Interviewer: The target is the oligo-beta-mannoside-specific EIIA component of a PTS system, from the Terrabacteria group: MGELERVAFQIIAAVGEARSCYVEAIHAAKEHDFGRAQELMDKGEQEFYRGHDAHTGLIQREAGGDPIAMNLMLAHAEDQLMSAETFRAVAVELIDMCKCLPEA

The starting design is a nanobody of 118 residues: QVQLVESGGGLVRPGGSLRLSCAASGSTSSLDAMGWYRQAPGKQRELVARINKNGNTEYADSVKGRFTISRDNAKNAVYLQMNSLKPEDTAVYYCNAMLMKYTLEDYWGQGTQVTVSS

Folding the sequences together gives this model.
């Protein structure tokens, strides 16, 4: 497995875990367990940062004059990173909305 | 835009201590995470420590128990207490700040040299 494919897998795995944490945080917020929701959001952000760090390493390599040939695996890593990033923003808003709703 | 200014680097003997400081200034008063990365000659930049605005921390395995990160949210500042320094800790240390609104925005300082040598 090539170096670029290994980095792509690392990104995909980390941001996938982040997204799973964000979904679980929304589930906790729907049950008005906002303490657990925050713990899950923090865990998800930590996993997202790990994916971001790996991605930043690729950006720095290219900025240093070592161009990276794009392939399907890297394109998938990019779309998963953007997906997790966008989903976090939505999860924050949904959790805030849950705080405004009365308990059943 | 956010500007980061590091201070506190220098030359220290093995076993010694240093405290790095980083202050953020500019258009944002609250950042989602701040941290320290380091880059030794011939090596890639690596995470040393990160702290989010809720106080949750993450450390590289190589520095656990020796380094402590802390944050002053009111001042948008982050600090790295480095104890029991080893020659392997020699690197340029960069302050990093992250703002995660809709997309993640990275901000980097210019770096401060830490040299651990006899």

How does it sit on the target?

Designer: It lies against a helical surface. All structures and outcomes here are computed, with no experiment behind them. Numbering runs sequentially along each chain and follows no antibody scheme.

The binder's Ala33, Arg50, Met98, Met100 and Leu104 gather around target Tyr49, and its CDR3 loop also reaches target Phe48, His52, Glu85 and Arg88. Binder Tyr37 and Arg50 engage target Asp53, binder Asn54 and Asn56 hydrogen-bond to target Asp42, and binder Glu58 forms a salt bridge with the target's own Arg50. This is the first template, the running best against which each step is compared.

Interviewer: Would Asp32 to Asn, in the binder's CDR1, be a gain or a loss for binding?

Designer: Neither one, by prediction. Asp32 only grazes target Tyr49 and Arg88, while Asn hydrogen-bonds to target Glu45 and Tyr49. The new bonds bring no clear benefit, and the template stays.

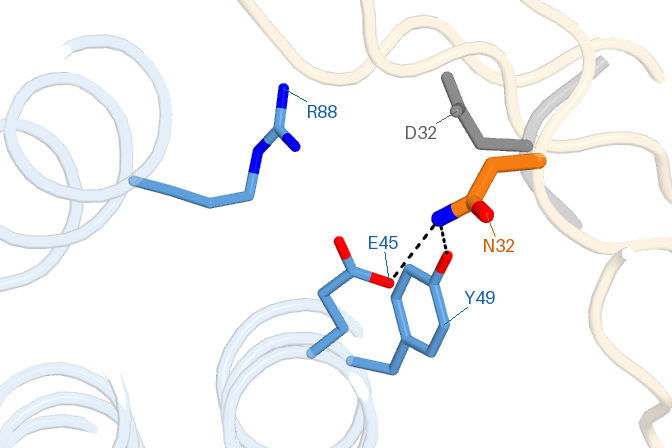
Asp32 to Asn, with the old side chain gray, the new one orange, and target Glu45, Tyr49 and Arg88 blue. Each close-up shows one of several predicted models, with close polar atoms joined by dashes; the text goes by what most predictions agree on, which may be fewer bonds.

Interviewer: Do Arg50 to Lys and Asn54 to Gln in CDR2, with Leu104 to Phe in CDR3, raise affinity?

Designer: No, predicted affinity falls sharply, and the variant has no reliable placement. The original residues hold target Asp53, Asp42 and the aromatic patch of Phe48, Tyr49 and His52. Similar chemistry in a different shape may not fit, though no single substitution can be blamed.

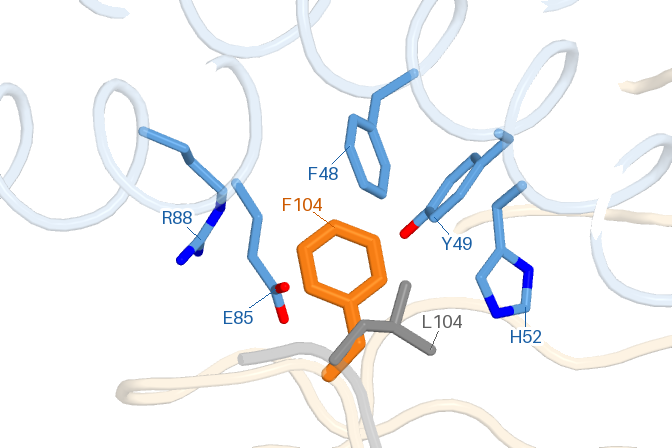
Leu104 to Phe, with target Phe48, Tyr49, His52, Glu85 and Arg88.

Interviewer: Does Ala33 to Lys in CDR1, with Asp106 to Ser in CDR3, improve binding?

Designer: No, modelled binding is far worse, with no trustworthy pose. Ala33 rests against target Tyr49, where lysine may lack room, and serine may be too short to keep Asp106's hydrogen bond to target His52.

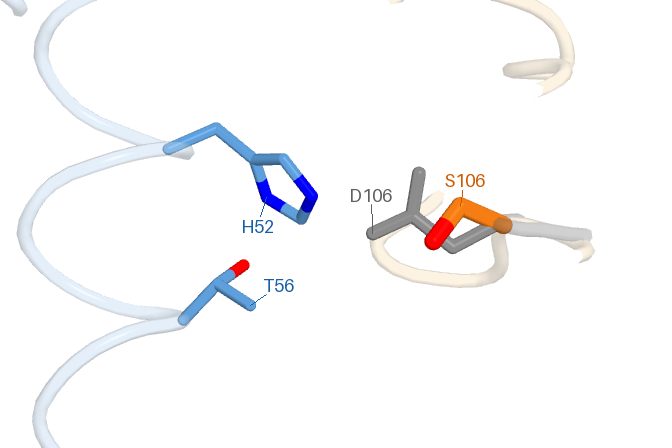
Asp106 to Ser, laid onto the template's pose, with target His52 and Thr56.

Interviewer: Is the variant with Asn54 to His and Leu104 to Ile worse at binding than the template?

Designer: Yes, it is predicted to be worse. His54 loses the hydrogen bond to target Asp42. Ile104 keeps the backbone bond to target Glu85 and packs there, but leaves target Tyr49. Either loss could matter, despite binder Met98 now reaching target His52.

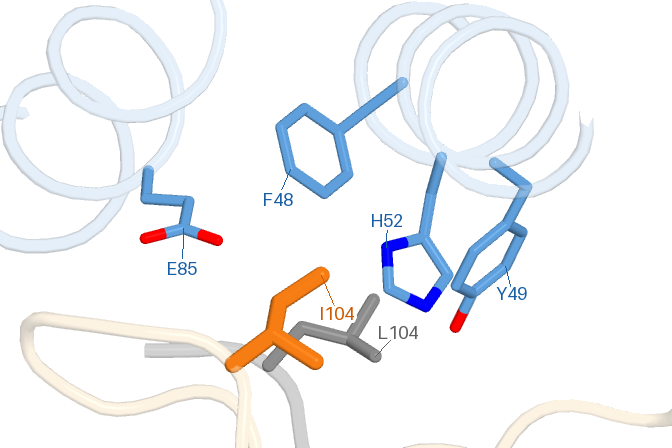
Leu104 to Ile, with target Phe48, Tyr49, His52 and Glu85.

Interviewer: Would Asp32 to Asn, with Met100 to Trp in CDR3, be a gain or a loss?

Designer: A predicted gain, and both enter the template. Like methionine, Trp100 lies against target Phe48, Tyr49 and Arg88. It gives up a backbone bond to that arginine, but adds packing on target Glu85 and a hydrogen bond to Tyr49. Asn32 bonds as it did alone, when it was neutral, so the broad indole ring probably supplies the gain.

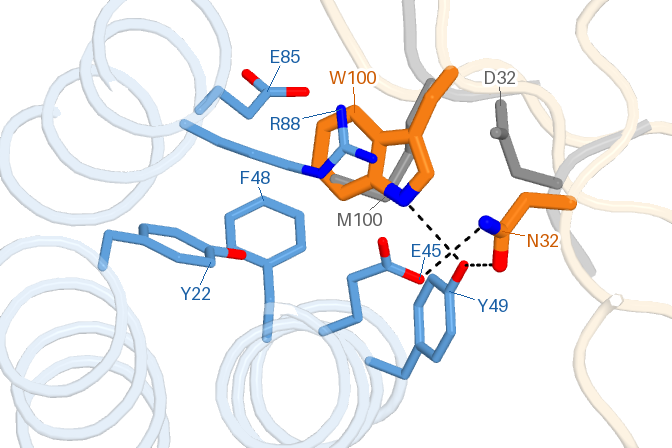
Met100 to Trp and Asp32 to Asn, with target Tyr22, Glu45, Phe48, Tyr49, Glu85 and Arg88.

Interviewer: Is Asp106 to Glu a gain-of-affinity substitution?

Designer: Yes, computed affinity improves, and Glu106 is carried forward. In the template, Asp106 hydrogen-bonds to target His52 but no longer packs against it. The longer glutamate does both, which may outweigh sitting near the like charge of target Asp53. Elsewhere, binder Gln44 gains a bond to the backbone of target Gly57, and binder Asn32 loses its hydrogen bonds.

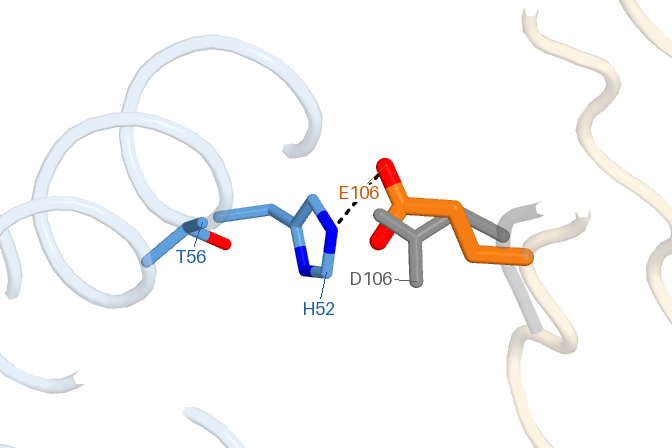
Asp106 to Glu, with target His52 and Thr56.

Interviewer: Do Glu58 to Met in CDR2, with Tyr102 to Asp and Leu104 to Ile in CDR3, improve binding?

Designer: No, they make predicted binding much worse. Met58 trades the salt bridge with target Arg50 for packing on target Gln46, and Ile104 loses target Tyr49 and His52. Position 102 still only skims the target, but now carries an acid near target Glu85. Their effects cannot be separated.

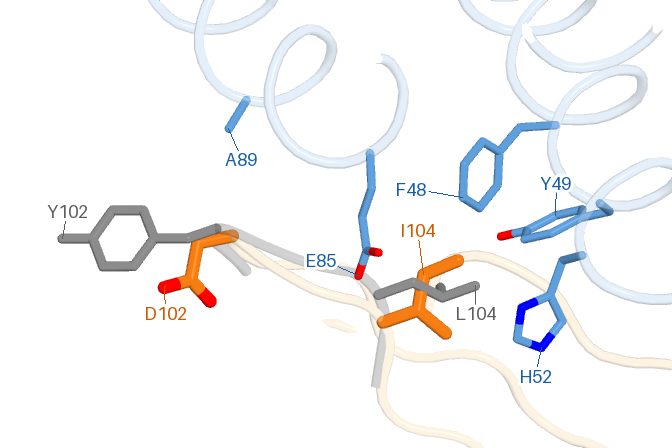
Leu104 to Ile and Tyr102 to Asp, with target Phe48, Tyr49, His52, Glu85 and Ala89.

Interviewer: Is the variant with Asn32 to Lys and Leu104 to Asn worse than the template?

Designer: Yes, it is expected to bind far worse, and its pose is uncertain. Asn32 has only glancing contacts, whereas Leu104 sits on the target's aromatic patch. A polar amide may suit that patch poorly, though the lysine could also contribute.

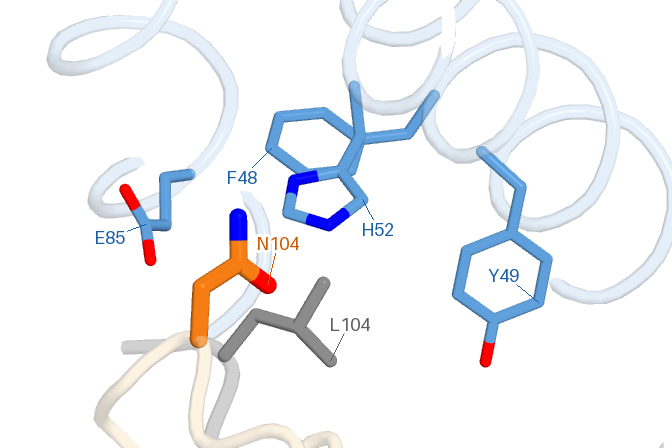
Leu104 to Asn, laid onto the template's pose, with target Phe48, Tyr49, His52 and Glu85.

Interviewer: Would Asn32 to Tyr, Thr103 to Ala and Leu104 to Ala be a gain or a loss?

Designer: A large predicted loss, with no dependable pose. The alanines shorten CDR3 side chains that cover target Glu85 and the aromatic patch, plausibly removing needed packing. The tyrosine's share is unknown.

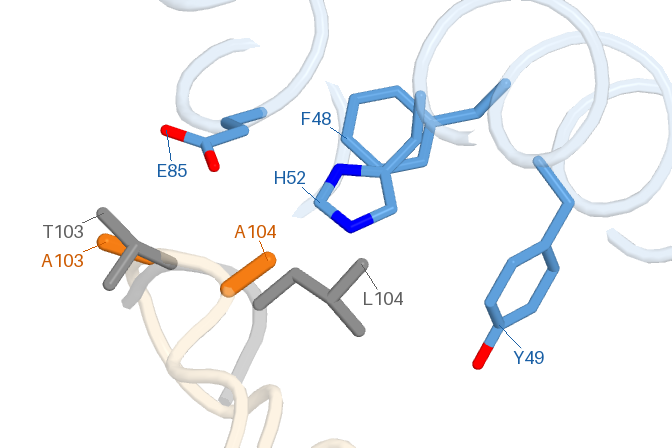
Leu104 to Ala and Thr103 to Ala, with target Phe48, Tyr49, His52 and Glu85.

Interviewer: Is Trp100 to Asp a gain-of-affinity substitution?

Designer: No, it reduces modelled affinity. Aspartate forms a salt bridge with target Arg88 and still hydrogen-bonds to target Tyr49, but loses the ring's packing on target Phe48, Tyr49 and Glu85. It also sits near the like charge of target Glu45, and binder Glu58 loses its salt bridge. A new charge pair apparently cannot repay all that.

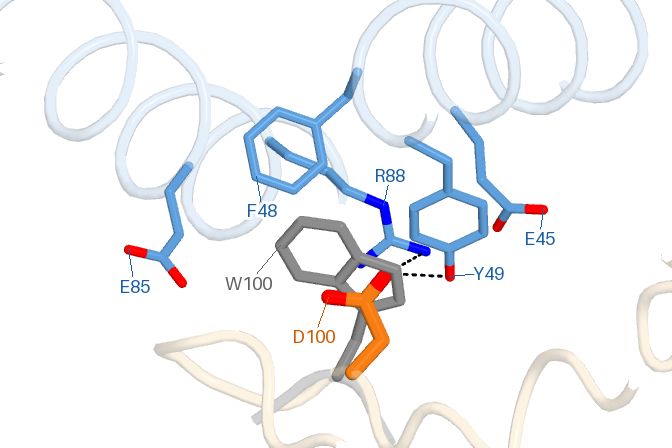
Trp100 to Asp, with target Glu45, Phe48, Tyr49, Glu85 and Arg88.

Interviewer: Does Lys101 to Tyr, in CDR3, improve binding?

Designer: No, predicted binding is far worse. Neither residue touches the target consistently, so direct contacts don't explain it. Binder Tyr37 stops packing on target Asp53, binder Trp100 leaves target Glu85, and binder Gln44 loses its hydrogen bond, suggesting an indirect effect on how the nanobody sits.

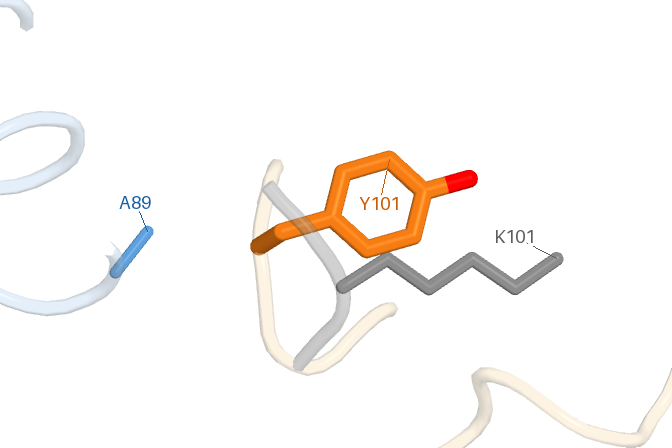
Lys101 to Tyr, with target Ala89.

Interviewer: Is the Glu58 to Ser variant worse at binding than the template?

Designer: No, it is predicted to be about equivalent, and the template keeps Glu58. Serine gives up the salt bridge with target Arg50 and merely brushes target Gln46. That bridge seems to add little, perhaps because water competes for both charges.

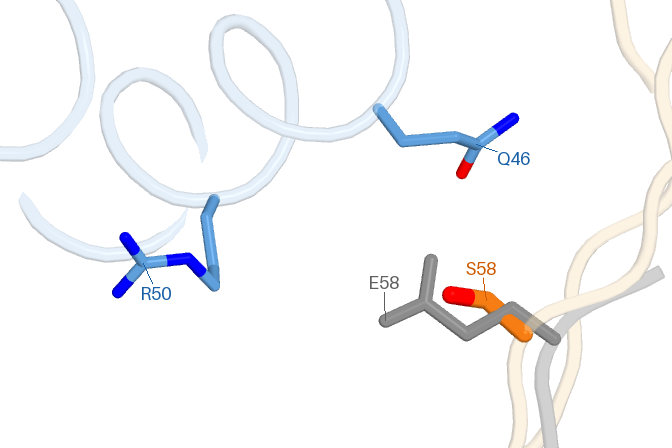
Glu58 to Ser, with target Gln46 and Arg50.

Interviewer: Would Trp100 to Ile be a gain or a loss?

Designer: A loss in computed binding. Isoleucine still packs against target Tyr49 and Arg88, but misses target Phe48 and Glu85 and cannot offer the indole's hydrogen bond. Being hydrophobic appears insufficient here without tryptophan's reach.

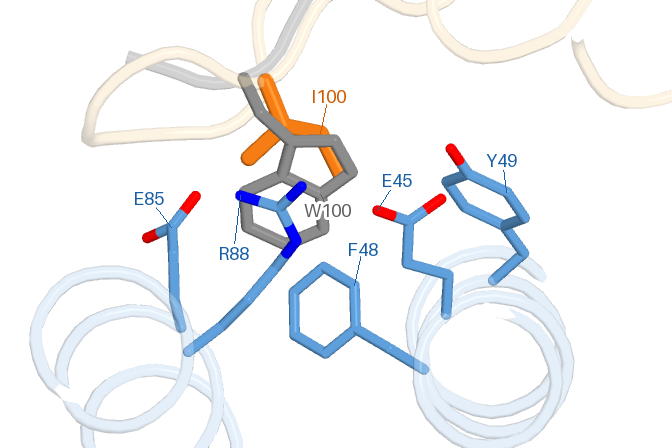
Trp100 to Ile, with target Glu45, Phe48, Tyr49, Glu85 and Arg88.

Interviewer: Is Trp100 to Lys a gain-of-affinity substitution?

Designer: No, expected affinity drops steeply, and no convincing pose emerges. Lysine lacks the flat face that covers target Phe48 and Tyr49, and it would put a positive charge beside target Arg88. That may be why it fares worse than aspartate.

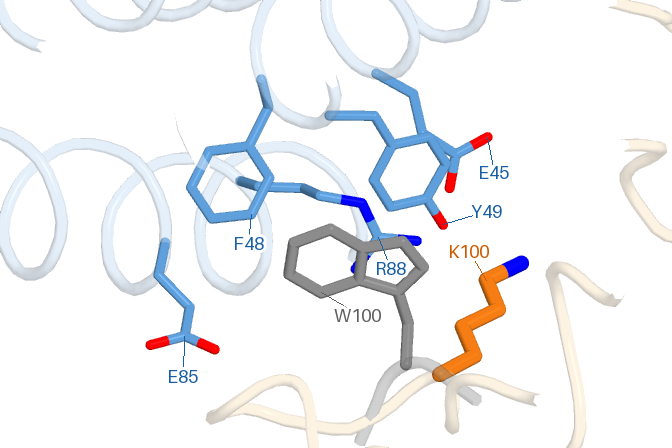
Trp100 to Lys, with target Glu45, Phe48, Tyr49, Glu85 and Arg88.

Interviewer: Does Asn54 to Tyr, with Leu104 to Glu, improve binding?

Designer: No, modelled binding is much worse, and the placement is unreliable. Tyrosine may disrupt the bond to target Asp42, while glutamate would bring a charge onto the aromatic patch, near the target's acidic Glu85. Either or both could be responsible.

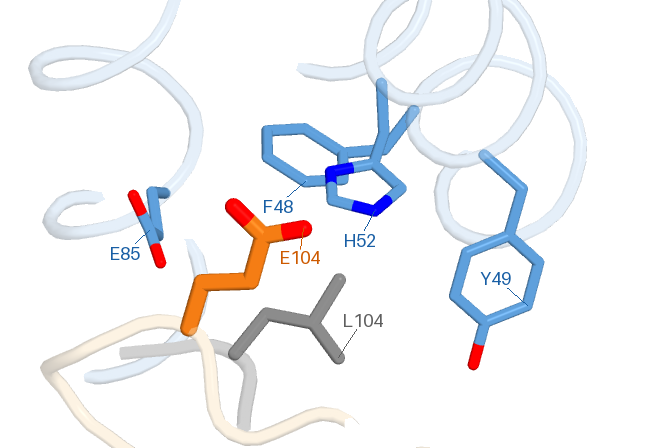
Leu104 to Glu, laid onto the template's pose, with target Phe48, Tyr49, His52 and Glu85.

Interviewer: Is the variant with Leu31 to Phe in CDR1, plus Met98 to Phe and Tyr102 to Ser in CDR3, worse than the template?

Designer: No, it is predicted to bind better, and all three are kept. Met98 packs against target Tyr49, while Phe98 spans both Tyr49 and His52. Position 31 has no lasting contact before or after, position 102 only skims target Glu85 and Ala89, and binder Gln44 loses its hydrogen bond. Added aromatic packing is a plausible reason, but no variant isolates it.

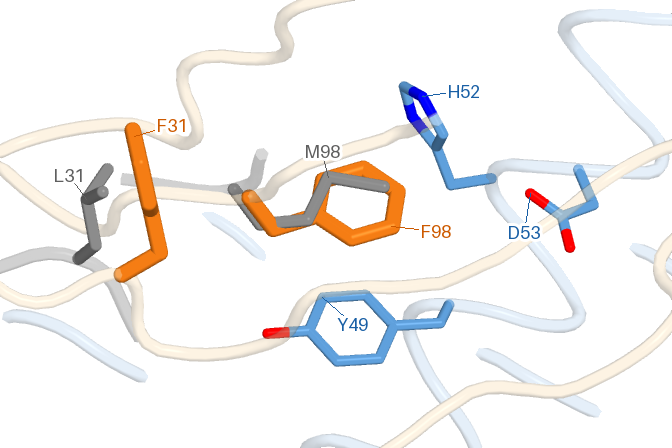
Met98 to Phe and Leu31 to Phe, with target Tyr49, His52 and Asp53.

Interviewer: Would Glu58 to Thr, with Trp100 to Met, be a gain or a loss?

Designer: A large predicted loss, and the pose shifts. Thr58 drops the salt bridge with target Arg50, and Met100 retains only a slight touch on target Arg88. Binder Thr103 and Leu104 come away from target Glu85 and Tyr49, respectively. Since serine was tolerated at 58, losing tryptophan is the likelier cause, though this pair doesn't prove it.

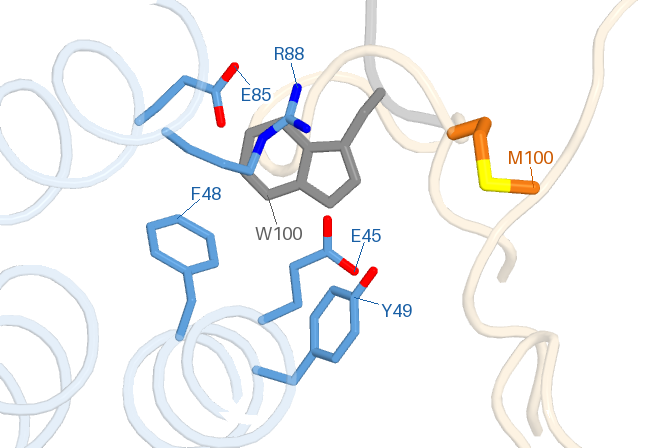
Trp100 to Met, with target Glu45, Phe48, Tyr49, Glu85 and Arg88.

Interviewer: Which design is best overall?

Designer: The one carrying Leu31 to Phe, Asp32 to Asn, Met98 to Phe, Met100 to Trp, Tyr102 to Ser and Asp106 to Glu. Its interface is confidently modelled, and it is predicted to bind far better than the start. Its sequence is: QVQLVESGGGLVRPGGSLRLSCAASGSTSSFNAMGWYRQAPGKQRELVARINKNGNTEYADSVKGRFTISRDNAKNAVYLQMNSLKPEDTAVYYCNAFLWKSTLEEYWGQGTQVTVSS

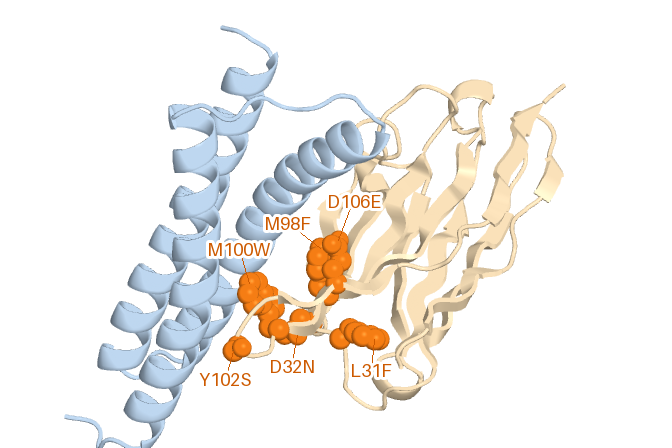
The whole final complex, with the target pale blue, the binder pale orange, and side chains that differ from the start as orange spheres.

Interviewer: What does this target want from a binder?

Designer: The predictions favor broad, close packing over target Phe48, Tyr49 and His52. On the binder, the clearest preferences are tryptophan at 100, whose ring both packs and hydrogen-bonds, and glutamate over aspartate at 106, reaching target His52. Phe98 and Leu104 complete that cover, although both were judged only in combinations. The favored design also keeps a small Ala33 against target Tyr49, Thr103 against target Glu85, Tyr37 and Arg50 on target Asp53, and Asn54 on target Asp42.

The predictions disfavor smaller or charged side chains at binder position 100, every tested combination that replaces Leu104, and tyrosine at 101, even though that position makes no steady contact. The hydrogen bonds from binder position 32 and the salt bridge from 58 seem to count for little, so polar contacts like these look like a poor trade for any packing on the aromatic patch.